# A helical minibinder against a SpoVT-AbrB domain protein

The starting design was a 71-residue minibinder that sat against a SpoVT-AbrB domain-containing protein from Methanosarcinaceae, engaging it mainly through the binder's second and third helices.

Target sequence: MIPAFSIDEKVRAYIRKSGKDFRLSTSPDGPVLLPIEEISPKSSDIKILIGSNILYVSKLQAKYIKKIDWPMVERYLNSSGESKA

Starting design: MARKLLERKIKMLRKIGKKHGFTKIEVNHGERFLRKIAAAKNPKKTKEDFIIFALTDFDEETQKDLFKILQ

Backbone model:
Amino acid sequence: MIPAFSIDEKVRAYIRKSGKDFRLSTSPDGPVLLPIEEISPKSSDIKILIGSNILYVSKLQAKYIKKIDWPMVERYLNSSGESKA
Amino acid sequence: MARKLLERKIKMLRKIGKKHGFTKIEVNHGERFLRKIAAAKNPKKTKEDFIIFALTDFDEETQKDLFKILQ
């Protein structure tokens, strides 16, 4: 249970403020954080506690990434903006 | 050739999505991956990213079906 990646503070703050659980997923534009209502966690996922929320990361993707950064949140927000705007 | 092949692959993806109950986002990402592969001059990286998408976001049964699209 020692992840090989870091999570930028801006991402941690976003997750805490959101009050939501997220899963790191894949999109054609790169990794993306999605609420678990949009993509279900898997039993094998790594679980990272951030405040009162859980960030799920697949074991496979954890081997590829070095950090979870703001662009990964931004991709979700931009996608949601297309649906919501 | 390329357009007919892309249309066949998108049809395969949609059938897989119906079979496994893909969400709207999952279908959208899958189709966009396939269009990106079709448009790339050298699709090696985009195919690798599709494989990672399948391995990361879906169970083994779904993965088997998705890998058939790349054949």

On binder helix 2, I25 rested against target L34 and E38, while H29, R32, F33 and K36 gathered around the target's T26–D29 segment, where a strand ran into a loop. On helix 3, I52, L55 and T56 met the target's helical residues Y64, L60 and Q61, respectively, and F53 lay against target T26. Binder D57 engaged target R23 and S25, and F58, in the following loop, made a backbone hydrogen bond to target K42.

All structures and changes in binding were computed, not measured. Each trial edited the best binder so far, called the incumbent, and was compared with it.

## The loop around target P28 and the neighboring strand

Trial 1 made H29N/R32Q/F33N in helix 2, and the result was far inferior by the score. In the incumbent, all three binder residues touched target P28, with H29 also hydrogen bonding to the backbone of target T26 and R32 forming a salt bridge with target D29. The variant could not be placed reliably on the target. Exchanging two rings and a charge for neutral amides probably undermined the fit around the loop, although no single edit could be blamed.

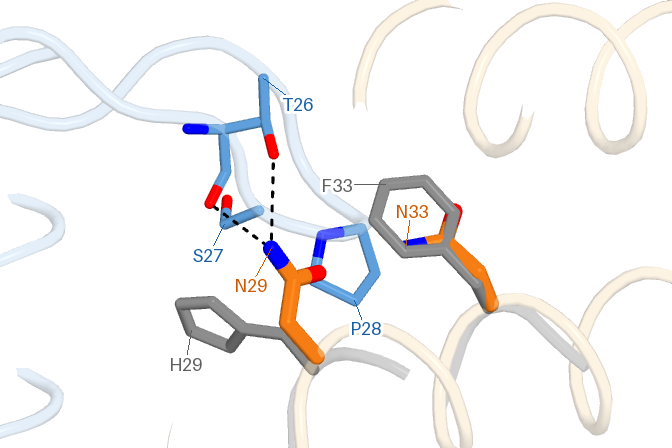
H29N and F33N beside target T26, S27 and P28, with old side chains in gray, new ones in orange and target residues in blue. The close-ups each come from a single predicted structure, whose polar contacts are dashed; the text follows the consensus of the predictions, so the two can differ.

Trial 2, F53W in helix 3, was about level with the incumbent by the score. Tryptophan lay against target T26 just as phenylalanine had, and its larger ring found no additional partner. The starting design remained the incumbent.

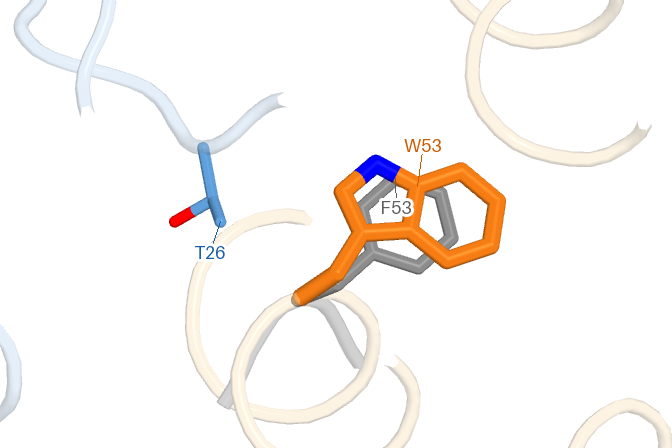
F53W next to target T26.

Trial 3 placed T56V in helix 3, and the predicted effect was positive. Valine kept threonine's backbone hydrogen bond to target R23 and its contact with Q61, and added contacts with target T26 and L60. The two side chains are similar in shape, so a methyl in place of the hydroxyl seemed to suit this partly nonpolar surface. Elsewhere, binder L55 gained a backbone hydrogen bond to target K42, while binder D57 lost its salt bridge with R23. T56V was carried forward.

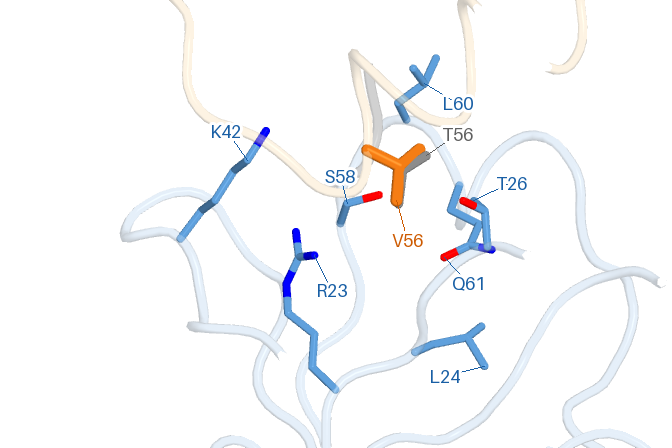
T56V among target R23, T26, L60 and Q61.

## Binder helix 2, from target E38 to D29

Trial 4 combined I25K/H29I/Q63W, the first two in helix 2 and the last in helix 4, and was strongly disfavored by the calculation. Binder K25 still met target L34 and E38, but brought a charge near the leucine. Binder I29 only grazed the target and could not supply histidine's hydrogen bond to the T26 backbone. Binder W63 made no lasting contact, whereas glutamine had brushed target K42. Nearby contacts also shifted, with binder D57 trading hydrogen bonds to target T26 for links to R23 and K42. A looser fit along helix 2 was a plausible cause, and the edits were dropped.

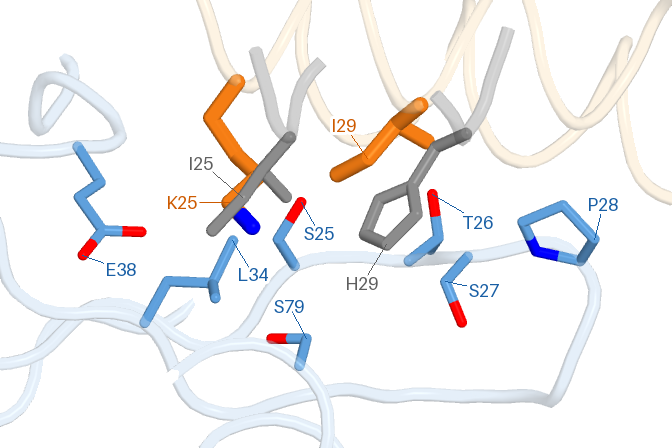
H29I and I25K with target T26, S27, P28, L34 and E38.

Trial 5 made I25T/K36Q/F58P, with a strongly negative predicted effect. No dependable bound arrangement emerged, leaving only the old contacts as clues. Threonine offered less nonpolar surface to target L34, and glutamine shortened the side chain that had reached the backbone of target P28. Proline, which restricts the backbone and lacks an amide hydrogen, may have distorted the binder loop beside target K42. Any of these could have contributed, and none was kept.

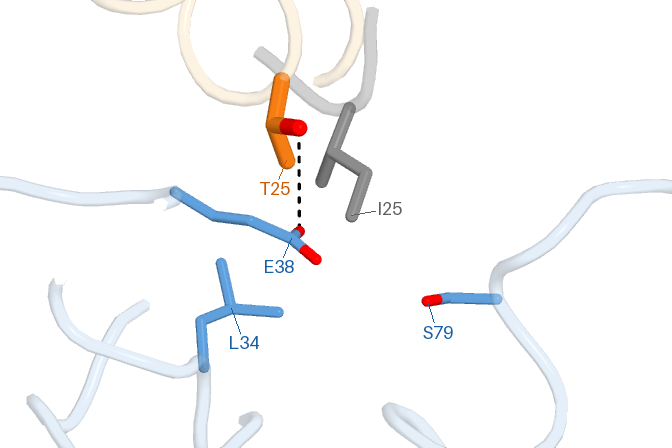
I25T near target L34, E38 and S79.

Trial 6, R32S in helix 2, was inferior by the score. Serine still touched target P28, but the salt bridge with target D29 was gone. This single edit suggested that a long, positively charged side chain was useful opposite the acidic loop residue. Arginine stayed.

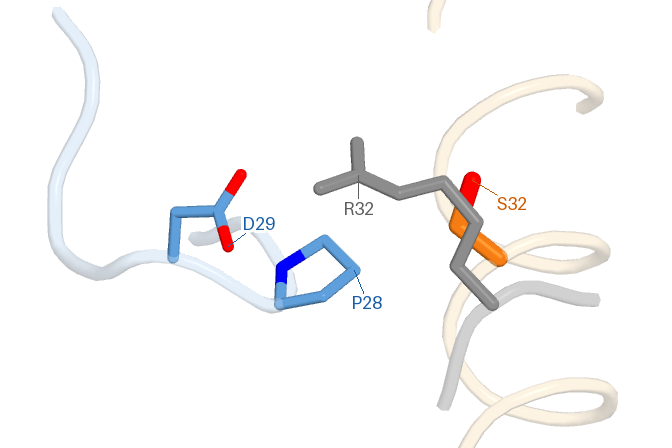
R32S opposite target P28 and D29.

Trial 7 introduced E26Q in helix 2 and was strongly favored by the calculation. Glutamate and glutamine alike made only glancing contact with target E38 and I39, but nearby binder T23 gained a hydrogen bond to E38. Removing a negative charge may have relieved repulsion from that target glutamate, since charges act on each other even without close contact. E26Q joined T56V in the incumbent.

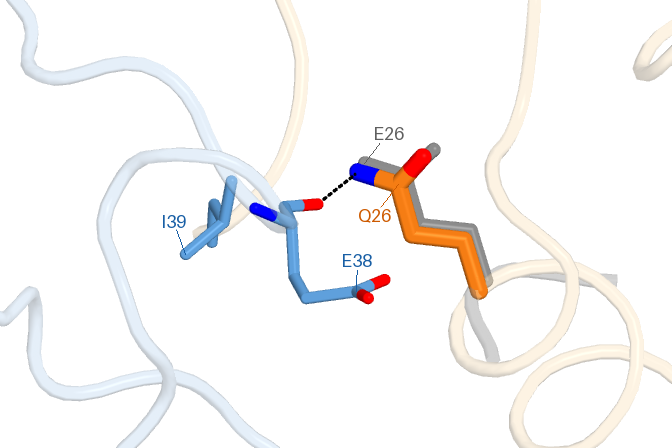
E26Q near target E38 and I39.

## The two binder helices around target T26

Trial 8, F33M in helix 2, had a negative predicted effect. Methionine met the same target residues, S27 and P28, so the identity of the partners did not explain the loss. Aromatic faces often stack well against proline rings, and a flexible thioether chain may have been a poorer match. Phenylalanine was retained.

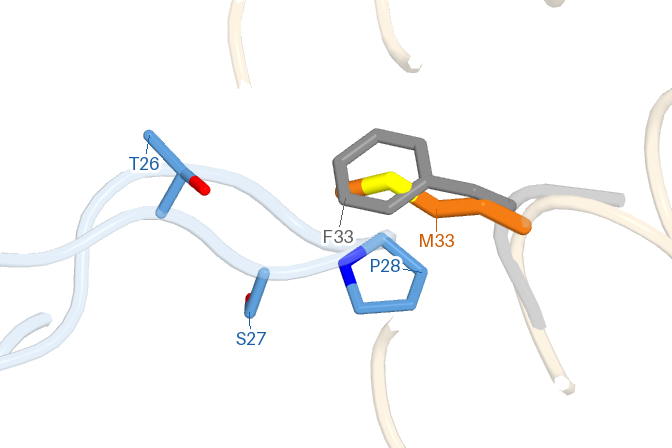
F33M beside target T26, S27 and P28.

Trial 9 brought together R32V/F53P/D57E across helices 2 and 3, and proved far inferior by the score. The calculation found no convincing placement for it. Valine could not reproduce the salt bridge with target D29, and proline risked disrupting helix 3. Glutamate lengthened a side chain that had been hydrogen bonded to target S25 and T26 and nestled against I39. These possible costs could not be separated, and the incumbent stood.

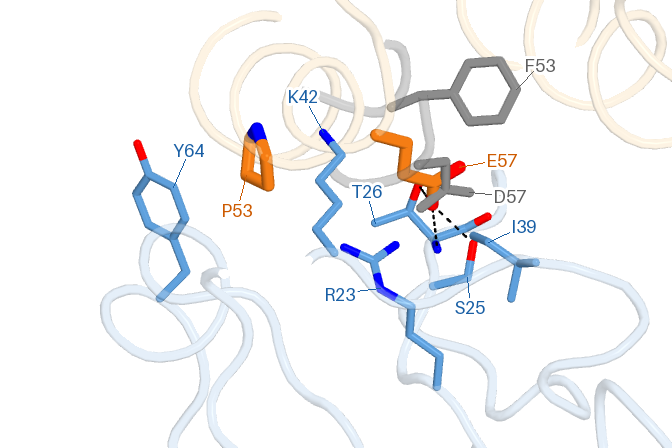
D57E and F53P with target R23, S25, T26, I39 and Y64.

Trial 10 made A2S/I52Y/F53W, the first near the binder's amino terminus and the others in helix 3, and was superior by the score. Binder position 2 had no persistent target contact before or after. Where binder I52 had by now only skimmed target Y64, tyrosine lay against T26, L60, Q61 and Y64, and binder W53 sat more firmly on T26 than phenylalanine had. Binder D57 regained its salt bridge with target R23, while H29 and D57 lost hydrogen bonds to the target T26 backbone and binder V56 lost its contact with that residue.

The tyrosine's broad coverage was an attractive explanation, particularly as F53W alone had been neutral in trial 2. That was in a different background, however, and I52Y was never isolated, so the gain belonged to the combination. All three edits were carried forward.

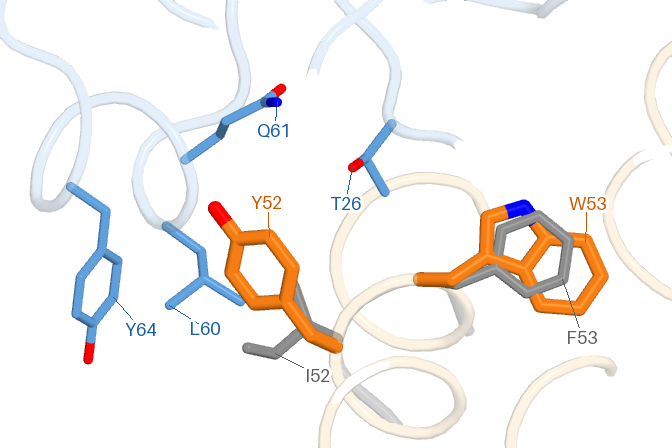
I52Y and F53W with target T26, L60, Q61 and Y64.

Trial 11, R32W/D57Y/F58N, spanned helix 2, helix 3 and the following loop, and was heavily disfavored by the calculation. The variant's position on the target was left uncertain. Bulky neutral rings had replaced the charged partners of target D29 and R23, and the residue whose backbone bonded to target K42 had also changed. Lost charge pairing and crowding near target S25 were both reasonable inferences. The edits were not retained.

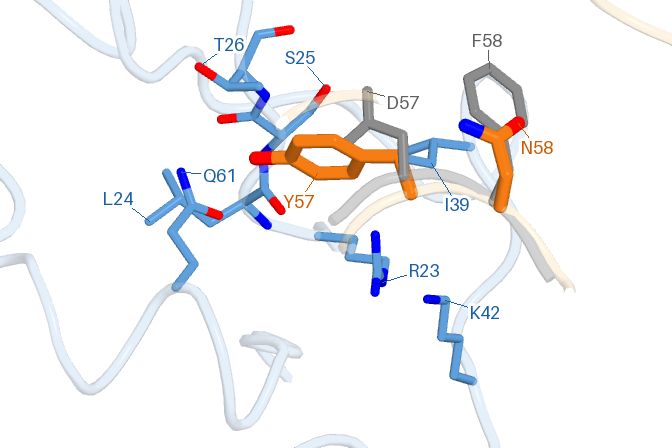
D57Y and F58N, with the variant laid onto the earlier design's pose, near target R23, S25, I39 and K42.

Trial 12 applied H29F/R32K/V56S to the same two helices, and the predicted effect was negative. Binder F29 added contacts with target T26 and V32, K32 preserved the salt bridge with target D29, and binder K36 formed one as well. Binder S56 hydrogen bonded to target T26 and S58 but gave up valine's contacts with L60 and Q61. Binder I25 also lost touch with target Y76. The new polar contacts may not have repaid the cost of shedding water and losing nonpolar packing. That reading agreed with trial 3, although serine was not tested alone. The incumbent was unchanged.

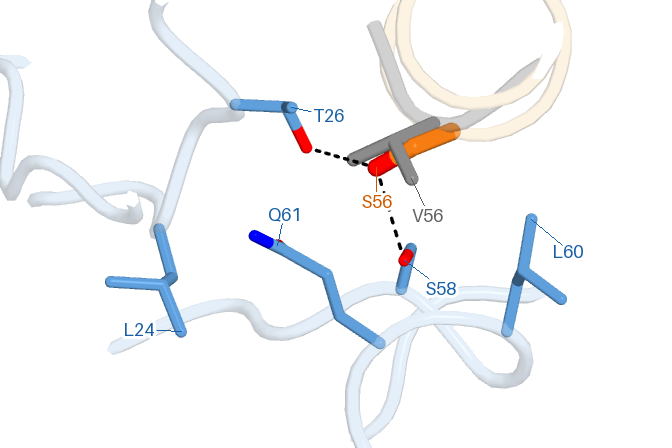
V56S among target T26, S58, L60 and Q61.

## The binder loop beside target E38

Trial 13 made T23S in the loop before helix 2, and the predicted effect was neutral. Like threonine, serine lay against target E38 and hydrogen bonded to both its backbone and its side chain. The shared hydroxyl appeared to be the useful feature, with threonine's methyl adding little. The incumbent kept threonine.

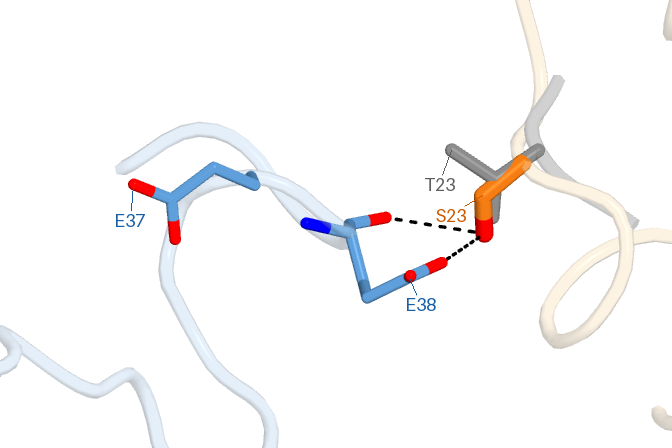
T23S beside target E37 and E38.

Trial 14, F22L in the same loop, was neither favored nor disfavored by the calculation. Neither side chain held a stable contact with the target, which fitted the outcome. Binder D57 lost its salt bridge with target R23 at no evident cost, a caution against judging a design by one modelled contact. The edit was not carried forward.

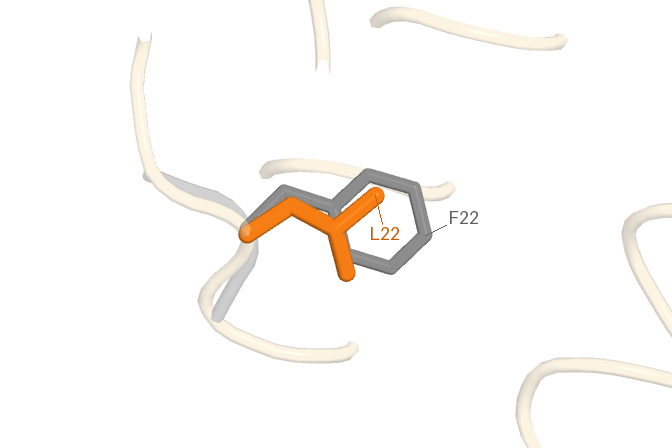
F22L, with no target residue close enough to be drawn.

## Along the target from R23 to P28

Trial 15 introduced D57N in helix 3 and was inferior by the score. Asparagine kept the hydrogen bond to target S25 and the contact with I39, but lost the salt bridge with R23 and the close packing against S25. A new hydrogen bond from binder Q26 to the target E38 backbone did not compensate. Because the salt bridge had come and gone in other trials without tracking the outcome, aspartate's advantage probably lay in its overall charge and fit near target R23 and K42. Aspartate stayed.

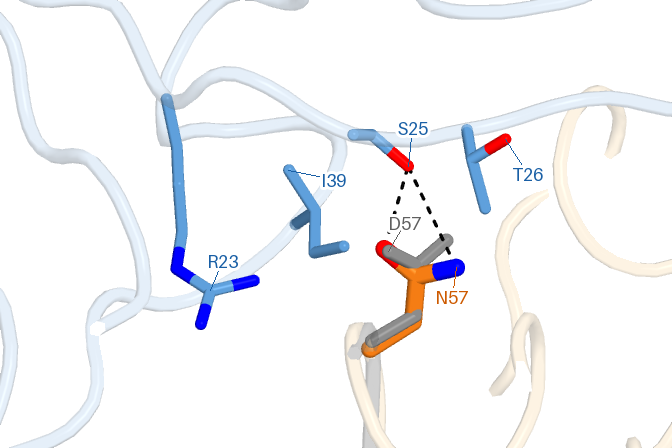
D57N with target R23, S25, T26 and I39.

Trial 16, F33Y in helix 2, was roughly equal to the incumbent by the score. Tyrosine preserved the contacts with target S27 and P28 and added a hydrogen bond to the S27 backbone, which may merely have replaced one to water. Together with trial 8, this suggested that the aromatic ring mattered more than the hydroxyl. The edit was not adopted.

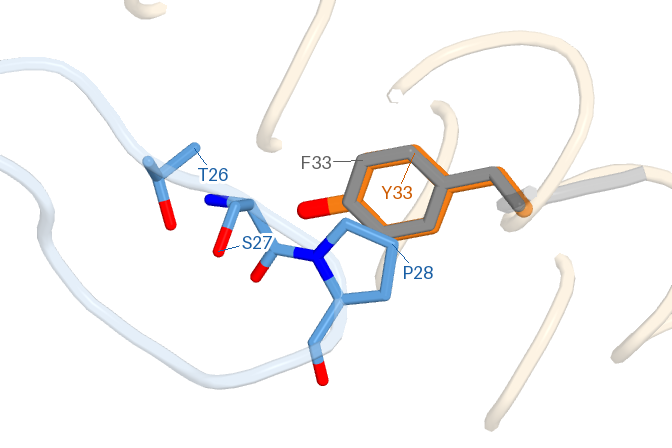
F33Y beside target T26, S27 and P28.

## The interface as a whole

The best design was the one from trial 10, carrying A2S/E26Q/I52Y/F53W/T56V. It was far superior to the start by the score, and its interface was predicted with confidence.

Final design: MSRKLLERKIKMLRKIGKKHGFTKIQVNHGERFLRKIAAAKNPKKTKEDFIYWALVDFDEETQKDLFKILQ

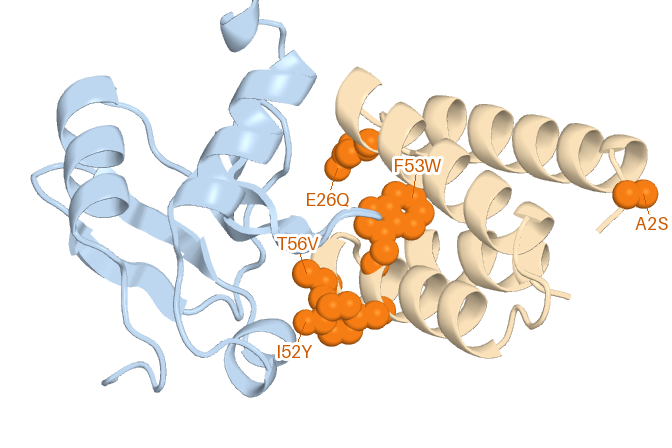
The whole final complex, with the target in pale blue, the binder in pale orange and the side chains that differ from the start as orange spheres.

Around the target's P28 loop, the predictions favored an aromatic ring at binder position 33 and a long cationic side chain at 32, facing target D29. Near target E38, they favored neutral glutamine over glutamate at binder position 26 and accepted either serine or threonine at 23. Against target L60, Q61 and Y64, they favored nonpolar valine at binder position 56 and, as part of a combined edit, tyrosine at 52 with tryptophan at 53. Aspartate was preferred at binder position 57, opposite target R23 and S25. Binder I25, H29, K36, L55 and F58 completed the interface, although none was tested alone.

The predictions argued against an acid near target E38, against losing the charge at binder position 32 or 57, and against giving up the ring at 33. They also disfavored both combinations that placed proline in or just after helix 3, and gave no assurance that an added hydrogen bond would help.